# Fitting a nanobody to the face of a helical bundle

The nanobody covers a surface formed mainly by two helices of its target, a bacterial four helix bundle protein. One helix offers alanines, isoleucines and an asparagine. The other, near the C-terminus, mixes leucines and tyrosines with charged and polar side chains.

Target sequence: MIFPSDERYALSDQLKRSANAIIANIAESHGRYAYKDKVRVLYIARGEIVETRSHLAVAYGRDYIKQSTFTDLNRRYTMLTQSLNLYIKNLQSK

Starting nanobody: QVQLQESGGGLVQAGDSLRLSCTTSGSTLSPSYMGWFRQAPGEEREFGASIGLLDETNYADSVKGRFTISRDNAKNTVYLQMNSLKAEDTAVYYCAALFHSSSGRNPLAFYWGQGTQVTVSS

Folding the sequences together gives this model.
């Protein structure tokens, strides 16, 4: 990603932290026995997806990333959100 | 049927390097996230390193600067380059991958490999 130097580090670090937290919370849910505990951790992962998408929107709005890159990543995170929501629903029906 | 296969573990001396590989098979989909976790005897499995959709990398504080994760999507393979190994790096190293789909009975699937032993002697 192409950002101005100081703002590049700050926004890139925020993206990195939120995006990495998604997998950390999904992995933690895998180690839980109770479906209620799994769902709780997955809600946290969902929040991290929202945060990541917010940072991507800022990067796009400041012209740090191309429209084609933003569109592709936005689509991929939409699909991940849909899959996560379906998984949570399936767990709650048990 | 998705499978993850680790390789590259072994017995080494403190200060040595090892490179772990993990290849996914059994799916035409590329995983959204891949990572490495490790479990020392008597401890819980802990996060080591990951690489995600933005090619963003993350590392546990204990391995920062010594370990490097990278990915070859054409080969569906993730690598963990481990330099300056220490005795406390001794663990079983597990590859993990996250796949997702908008349908099916398992729309968000987190897969683990069987693990590869890394032993660092002083």
């Amino acid at each position: 990603m192409i950002f101005p130097s100081d703002e590049r580090y700050a926004l890139s670090d925020q993206l990195k932290r939120s995006a990495n937290a998604i997998i950390a919370n999904i992995a933690e849910s895998h180690g839980r026995y109770a479906y209620k505990d799994k769902v709780r951790v997955l809600y946290i992962a969902r929040g991290e997806i929202v945060e990541t998408r917010s940072h991507l929107a800022v990067a796009y709005g400041r012209d740090y990333i191309k429209q084609s890159t933003f569109t592709d990543l936005n689509r991929r995170y939409t699909m991940l959100t849909q899959s996560l929501n379906l998984y949570i629903k399936n767990l709650q029906s048990k | 049927q998705v499978q993850l296969q680790e390789s590259g573990g072994g017995l080494v001396q403190a200060g040595d390097s090892l490179r772990l590989s993990c290849t996914t098979s059994g799916s035409t989909l590329s995983p959204s996230y891949m990572g490495w976790f490790r479990q020392a005897p008597g401890e819980e499995r802990e996060f080591g390193a990951s690489i995600g959709l933005l090619d963003e990398t993350n590392y546990a504080d204990s391995v920062k600067g010594r370990f490097t994760i990278s990915r070859d999507n054409a080969k569906n393979t993730v690598y963990l380059q481990m330099n300056s190994l220490k005795a406390e790096d001794t663990a079983v190293y597990y590859c993990a991958a996250l796949f997702h789909s908008s349908s099916g009975r398992n729309p968000l699937a987190f897969y683990w490999g069987q693990g590869t032993q890394v032993t660092v002697s002083s």

Every structure and effect described here is computed, and none comes from a measurement. Residues are numbered sequentially along each chain, without an antibody numbering scheme. All mutations are in the nanobody, in its binding loops (CDR1, CDR2 and CDR3) or its framework. Each variant is built from and compared with the reference, the best design up to that point.

## CDR1 and CDR2 against the C-terminal helix

Ser32→Met/Leu53→Gln comes out far ahead of the starting design in the prediction. In CDR1, Ser32 has no steady partner, whereas the longer methionine reaches the target's Arg76, Tyr77 and Leu80. In CDR2, Leu53 rests on target Arg76 and Tyr77; glutamine lies against Leu73 and Arg76 and hydrogen-bonds to the arginine. The binder's Tyr33 also gains a hydrogen bond to target Tyr77. Added nonpolar burial and polar pairing probably both help, though their shares cannot be separated. This variant becomes the reference.

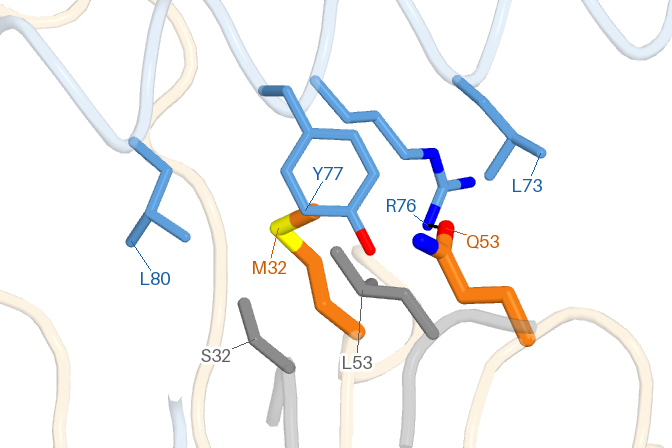
Ser32→Met/Leu53→Gln beside target Leu73, Arg76, Tyr77 and Leu80, with old side chains gray, new ones orange and target residues blue. In every panel, a dashed line is a polar contact in that particular model; the text follows the consensus of the predictions, so the two can differ.

With Met32→Leu/Gln53→Leu, predicted affinity falls sharply, and no reliable binding pose emerges. Leucine at 53 cannot hydrogen-bond to target Arg76, and a branched leucine at 32 may fit less well than flexible methionine against Tyr77 and Leu80. The reference stands.

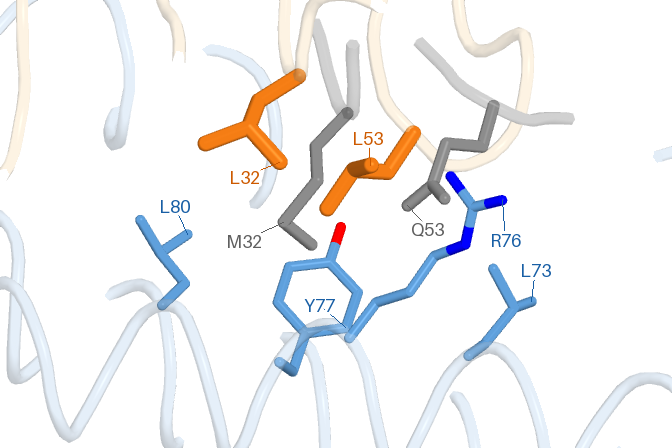
Met32→Leu/Gln53→Leu beside target Leu73, Arg76, Tyr77 and Leu80.

Pro31→Glu/Leu54→Phe is predicted to bind much more weakly. In the reference, Pro31 only grazes target Arg76, while Leu54 in CDR2 sits against Ile2 and Leu73. The variant cannot be placed with confidence, so crowding by the phenyl ring and a change in CDR1 shape remain conjectures.

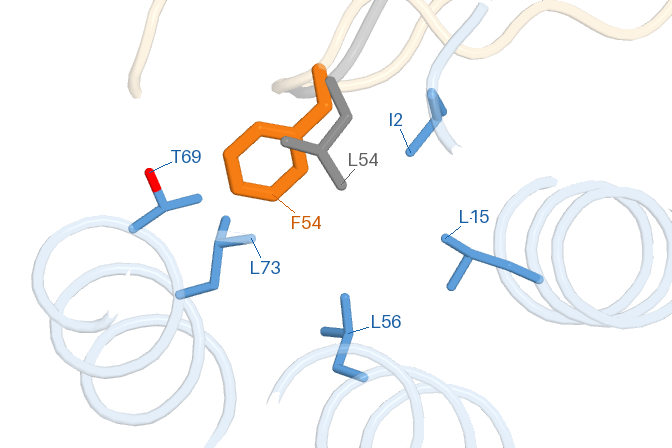
Leu54→Phe, overlaid on the reference pose, near target Ile2, Leu15 and Leu73.

## The three loops across the helical face

The CDR3 pair Ser101→Asp/Leu108→Tyr comes out far behind in the prediction. Ser101 merely brushes target Met79 and Ser83, but Leu108 occupies a hydrophobic patch formed by Ile26, Leu84 and Tyr87. Tyrosine may be too bulky there, although the variant has no dependable pose and the new charge could also be responsible.

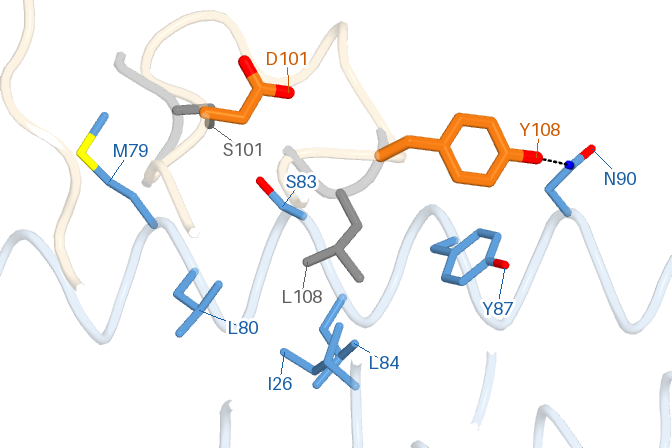
Ser101→Asp/Leu108→Tyr with target Ile26, Met79, Ser83, Leu84 and Tyr87.

Ser30→Met/Leu54→Pro lowers predicted affinity greatly and leaves the binding arrangement unresolved. Ser30 in CDR1 has only marginal contact with target Arg76. Proline at 54 restricts the backbone and lacks leucine's reach, so it plausibly gives up the packing against target Ile2 and Leu73.

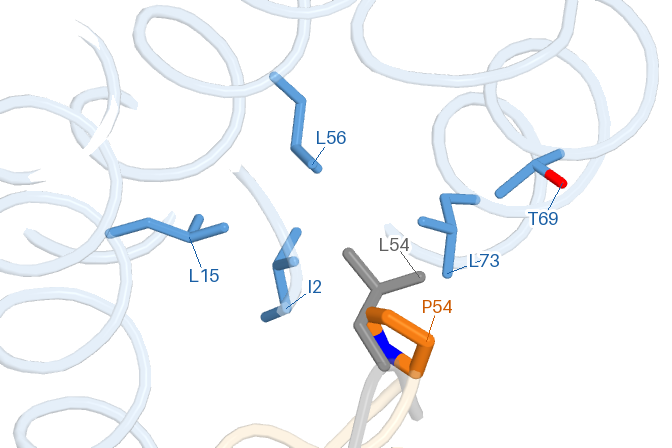
Leu54→Pro, overlaid on the reference pose, near target Ile2, Leu56 and Leu73.

For Ser30→Thr/Tyr33→Asp, the prediction is much weaker binding, with no settled pose. The threonine is a conservative change at the interface edge. Tyr33, however, spans both helices, touching target Ala19, Ile22 and Ile23 and hydrogen-bonding to Tyr77. A short carboxylate on this largely nonpolar surface is the likelier cause.

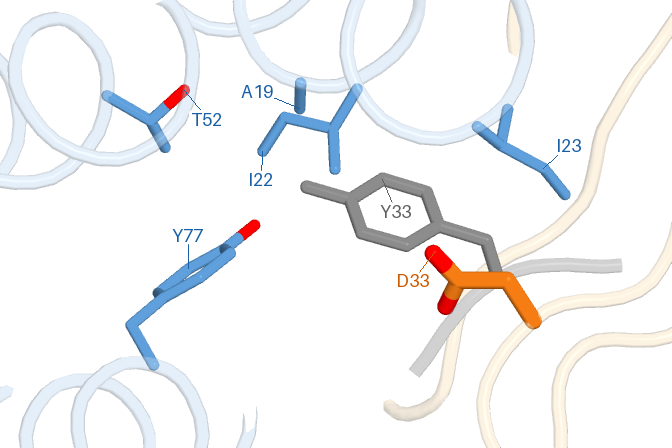
Tyr33→Asp among target Ala19, Ile22, Ile23 and Tyr77.

Met32→Leu/Glu56→His falls far behind in the prediction and yields no trustworthy complex. Glu56 in CDR2 only skims target Ile2, Lys16 and Ala19, whereas Met32 lies against Arg76, Tyr77 and Leu80. Leucine at 32 has now fared poorly with two different partners, which suggests that hydrophobicity alone does not replace methionine's shape.

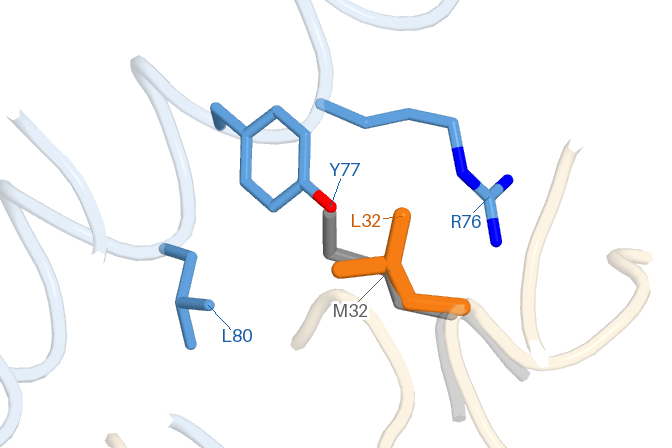
Met32→Leu against target Arg76, Tyr77 and Leu80.

Predicted affinity drops steeply with Gln53→Glu/Leu54→Met. Glutamate turns the hydrogen bond with target Arg76 into a salt bridge, but it also lies close to the negatively charged Asp72. Met54 touches target Leu15 in place of Ile2 and Leu73. Repulsion, shifted packing or both may outweigh the salt bridge: a new charge has to suit all of its neighbours.

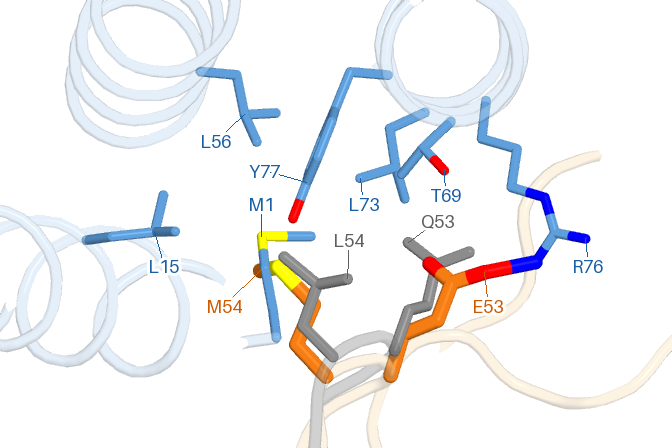
Gln53→Glu/Leu54→Met with target Leu15, Leu73, Arg76 and Tyr77.

Met32→Ser/Ser103→Met is predicted to bind far more weakly, and its placement is uncertain. It removes the side chain that covers target Arg76, Tyr77 and Leu80, and adds a methionine at a CDR3 position with no stable target contact. The addition apparently cannot make up for the removal.

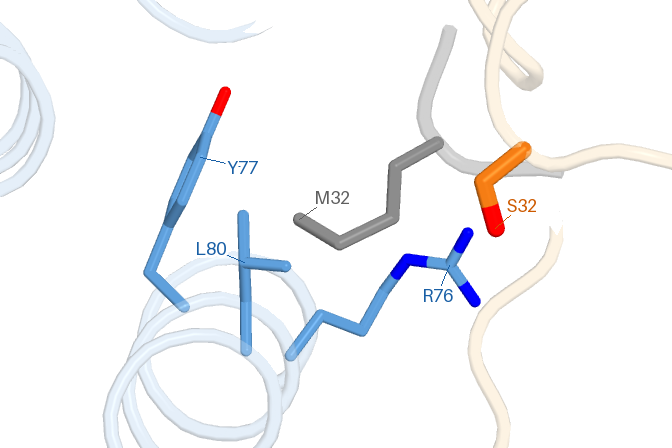
Met32→Ser beside target Arg76, Tyr77 and Leu80.

## Around the target's Arg76 and Ile23

Leu29→Ser/His100→Asp comes out ahead in the prediction. His100 in CDR3 rests on target Arg76 and Met79. Aspartate keeps those contacts, forms salt bridges with Arg75 and Arg76, and adds a backbone-to-backbone hydrogen bond with Leu80. Ser29 in CDR1 just reaches Arg76, where leucine had no steady contact. Charge complementarity at 100 is the more plausible source of the gain, and both mutations pass into the new reference.

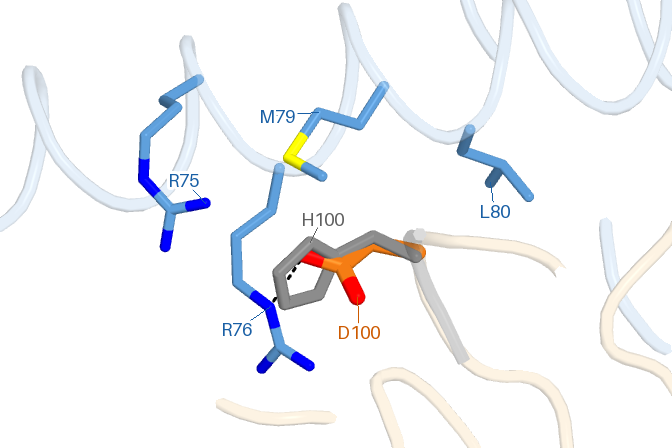
His100→Asp with target Arg75, Arg76, Met79 and Leu80.

Ser50→Val/Ala96→Leu brings a large fall in predicted affinity. Ser50 in CDR2 hydrogen-bonds to target Asn20; valine contacts Asn20 and Ile23 but has no hydroxyl. At the base of CDR3, Leu96 meets Ile23 more fully than alanine does, while the binder's Tyr33 loses contact with target Ile22. The extra bulk may disturb the fit and deprive the asparagine of a polar partner.

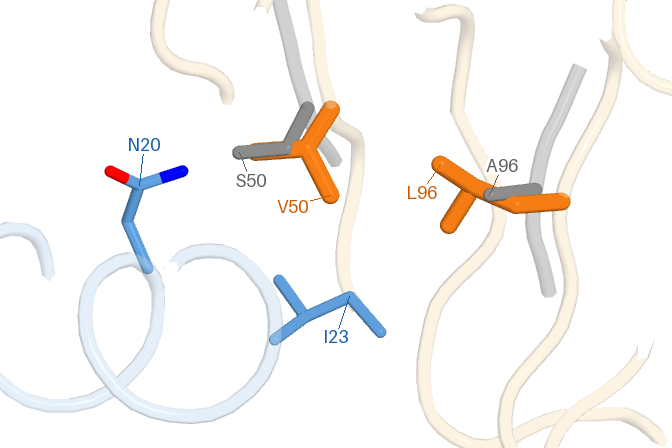
Ser50→Val/Ala96→Leu beside target Asn20 and Ile23.

With Pro31→Ser/Leu98→Met, the design is predicted to bind much more weakly and has no reliable pose. Pro31 is peripheral, but Leu98 in CDR3 bridges the helices through target Ile23, Ile26 and Leu80. Methionine may fill that space less snugly, although an effect of the serine cannot be excluded.

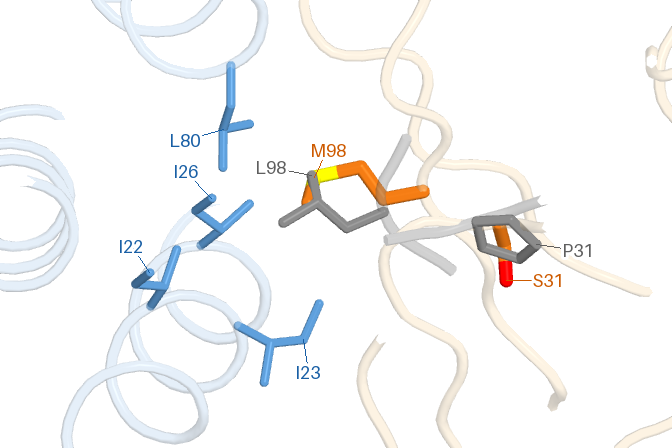
Pro31→Ser/Leu98→Met with target Ile22, Ile23, Ile26 and Leu80.

## CDR3 and the patch around the target's Ile26

Ser29→Asp/Phe110→Trp comes out behind in the prediction. Position 29 stays at the fringe of target Arg76, with no salt bridge. Phe110 covers target Ile23, Ile26, Ala27 and His30, and tryptophan keeps all but Ala27. Elsewhere, the binder's Tyr33 and Ser50 lose their hydrogen bonds to Tyr77 and Asn20, while CDR2 gains other contacts with Leu15 and Asn20. The larger ring may shift how the whole nanobody sits.

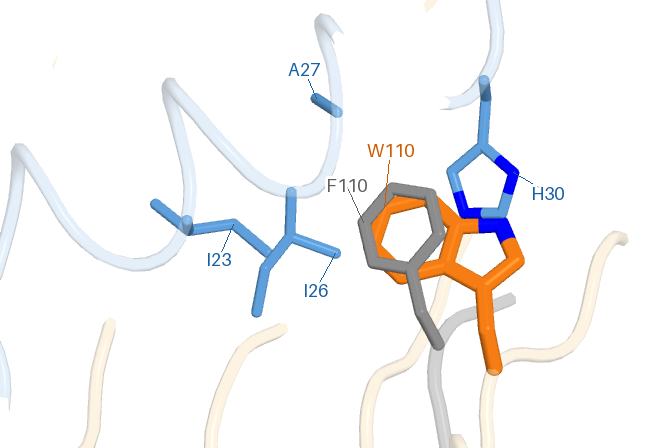
Phe110→Trp against target Ile23, Ile26, Ala27 and His30.

Predicted affinity is far lower for Gly35→Tyr/Leu108→Gln, which cannot be positioned confidently. Gly35 in CDR1 lies just within reach of target Ile23, where there may be no room for a ring. Glutamine at 108 would bring a polar amide to target Ile26, Leu84 and Tyr87. Either change could account for the loss.

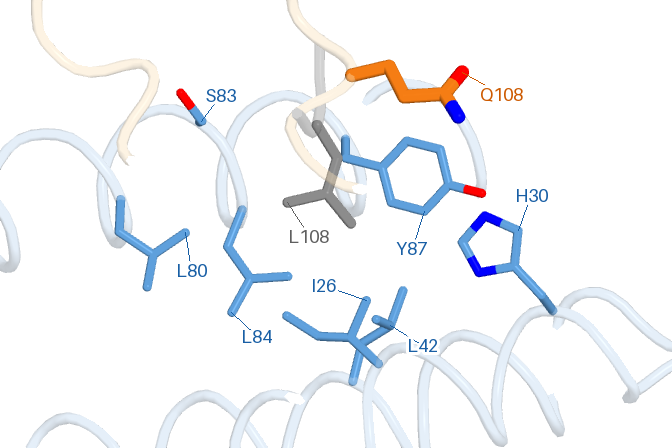
Leu108→Gln, overlaid on the reference pose, near target Ile26, Leu84 and Tyr87.

Ser102→His/Leu108→Met is predicted to bind more weakly. Both serine and histidine at 102 only graze target Ser83. Met108 retains leucine's contacts with target Ile26, Leu84 and Tyr87 and adds His30, so the contacts do not explain the decline.

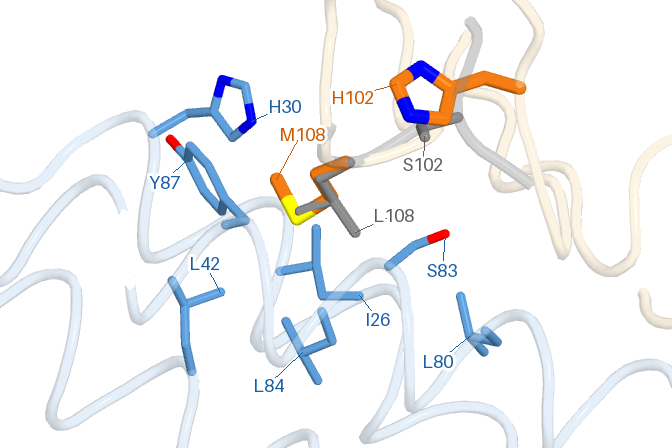
Ser102→His/Leu108→Met with target Ile26, His30, Ser83, Leu84 and Tyr87.

## From the target's Leu73 across to Ile23

Leu54→Tyr/Ser102→Phe trails the reference in the prediction. Tyr54 keeps leucine's contact with target Leu73, adds Thr69 and hydrogen-bonds to Asp72, while Phe102 still hardly reaches Ser83. Nothing in these contacts accounts for the loss, though a largely exposed phenyl ring would offer little benefit.

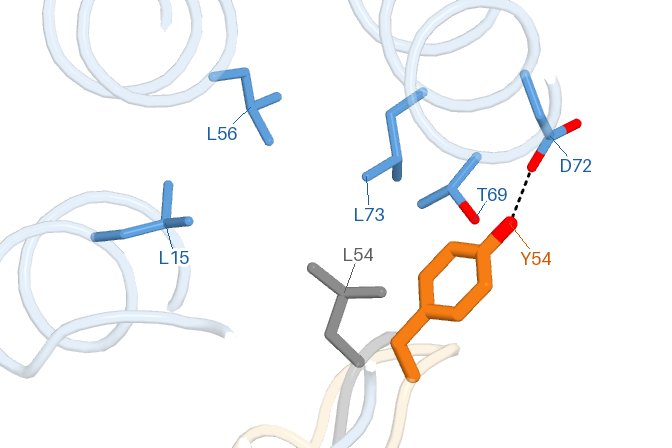
Leu54→Tyr beside target Thr69, Asp72 and Leu73.

With Pro31→Ala/Tyr33→Arg, predicted affinity rises. Ala31, like proline, only brushes target Arg76. Arg33 lies along target Ala19, Asn20 and Ile23, giving up tyrosine's contact with Ile22 and its hydrogen bonds to Tyr77 and the Ala19 backbone. The binder's Phe47 and Leu54 gain contacts with Asn20 and Leu11, respectively. Arginine forms no salt bridge, but its long aliphatic stem may supply packing that aspartate could not, and removing proline may let CDR1 adjust. Both mutations are carried forward.

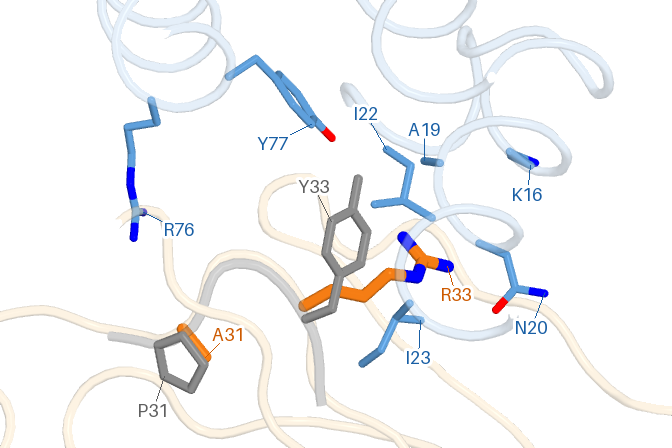
Pro31→Ala/Tyr33→Arg with target Ala19, Asn20, Ile23, Arg76 and Tyr77.

Met32→Trp/Leu98→Tyr comes out far behind this reference in the prediction, with no dependable pose. Met32 lies on target Arg76 and Tyr77, Leu98 lies on Ile23 and Ile26, and both touch Leu80. Two large aromatic side chains probably overfill this central region.

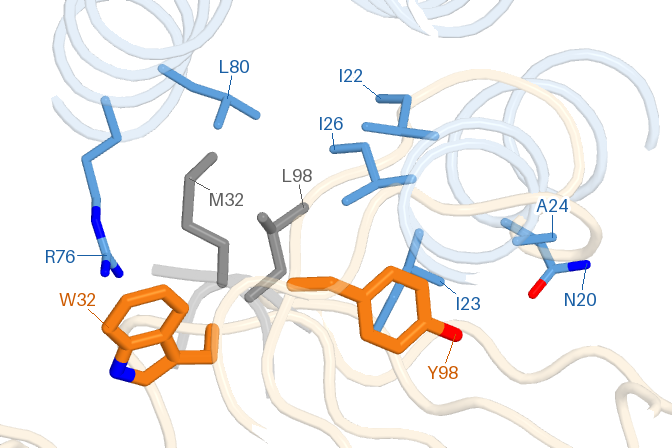
Met32→Trp/Leu98→Tyr, overlaid on the reference pose, near target Ile23, Ile26, Arg76 and Leu80.

## The whole interface

The best design combines Ser32→Met/Leu53→Gln, Leu29→Ser/His100→Asp and Pro31→Ala/Tyr33→Arg. It is predicted to bind far more tightly than the starting nanobody, and its interface is modelled with confidence.

Final nanobody: QVQLQESGGGLVQAGDSLRLSCTTSGSTSSAMRMGWFRQAPGEEREFGASIGQLDETNYADSVKGRFTISRDNAKNTVYLQMNSLKAEDTAVYYCAALFDSSSGRNPLAFYWGQGTQVTVSS

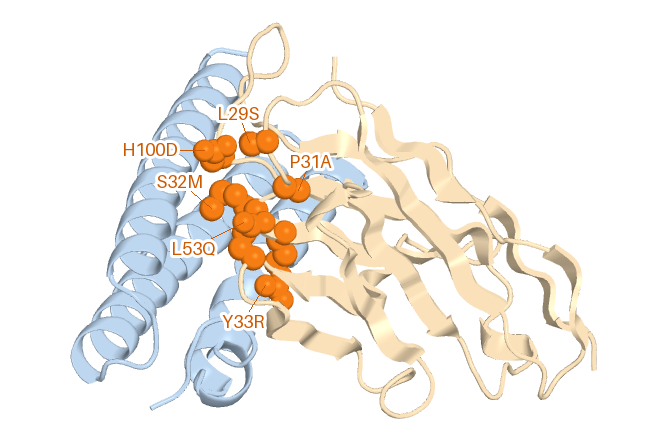
The final complex, with the target pale blue, the binder pale orange and the side chains that differ from the start as orange spheres.

Against this target, the predictions favor a closely fitted hydrophobic centre. The binder's Met32 covers target Arg76, Tyr77 and Leu80, Leu98 and Leu108 bridge the two helices, and Phe110 lies along the stretch from Ile23 to His30. At the edge, they favor keeping Leu54 against target Leu73.

Around that centre, they favor polar groups matched to their surroundings: neutral Gln53 where target Arg76 lies near Asp72, acidic Asp100 beside Arg75 and Arg76, and the small hydroxyl of Ser50 at Asn20. Binder position 33 appears to need a side chain long enough to lie across target Ala19 and Ile23, as tyrosine and arginine do.

The predictions disfavor variants that put larger aromatics in the centre, replace the fitted leucines, introduce an acid at 33 or 53, or add bulk at 35, 50 and 96. Because the mutations come in pairs, each single-position preference is an inference. The best supported are Met32, Leu54 and Leu108, where several different replacements all accompany weaker predicted binding.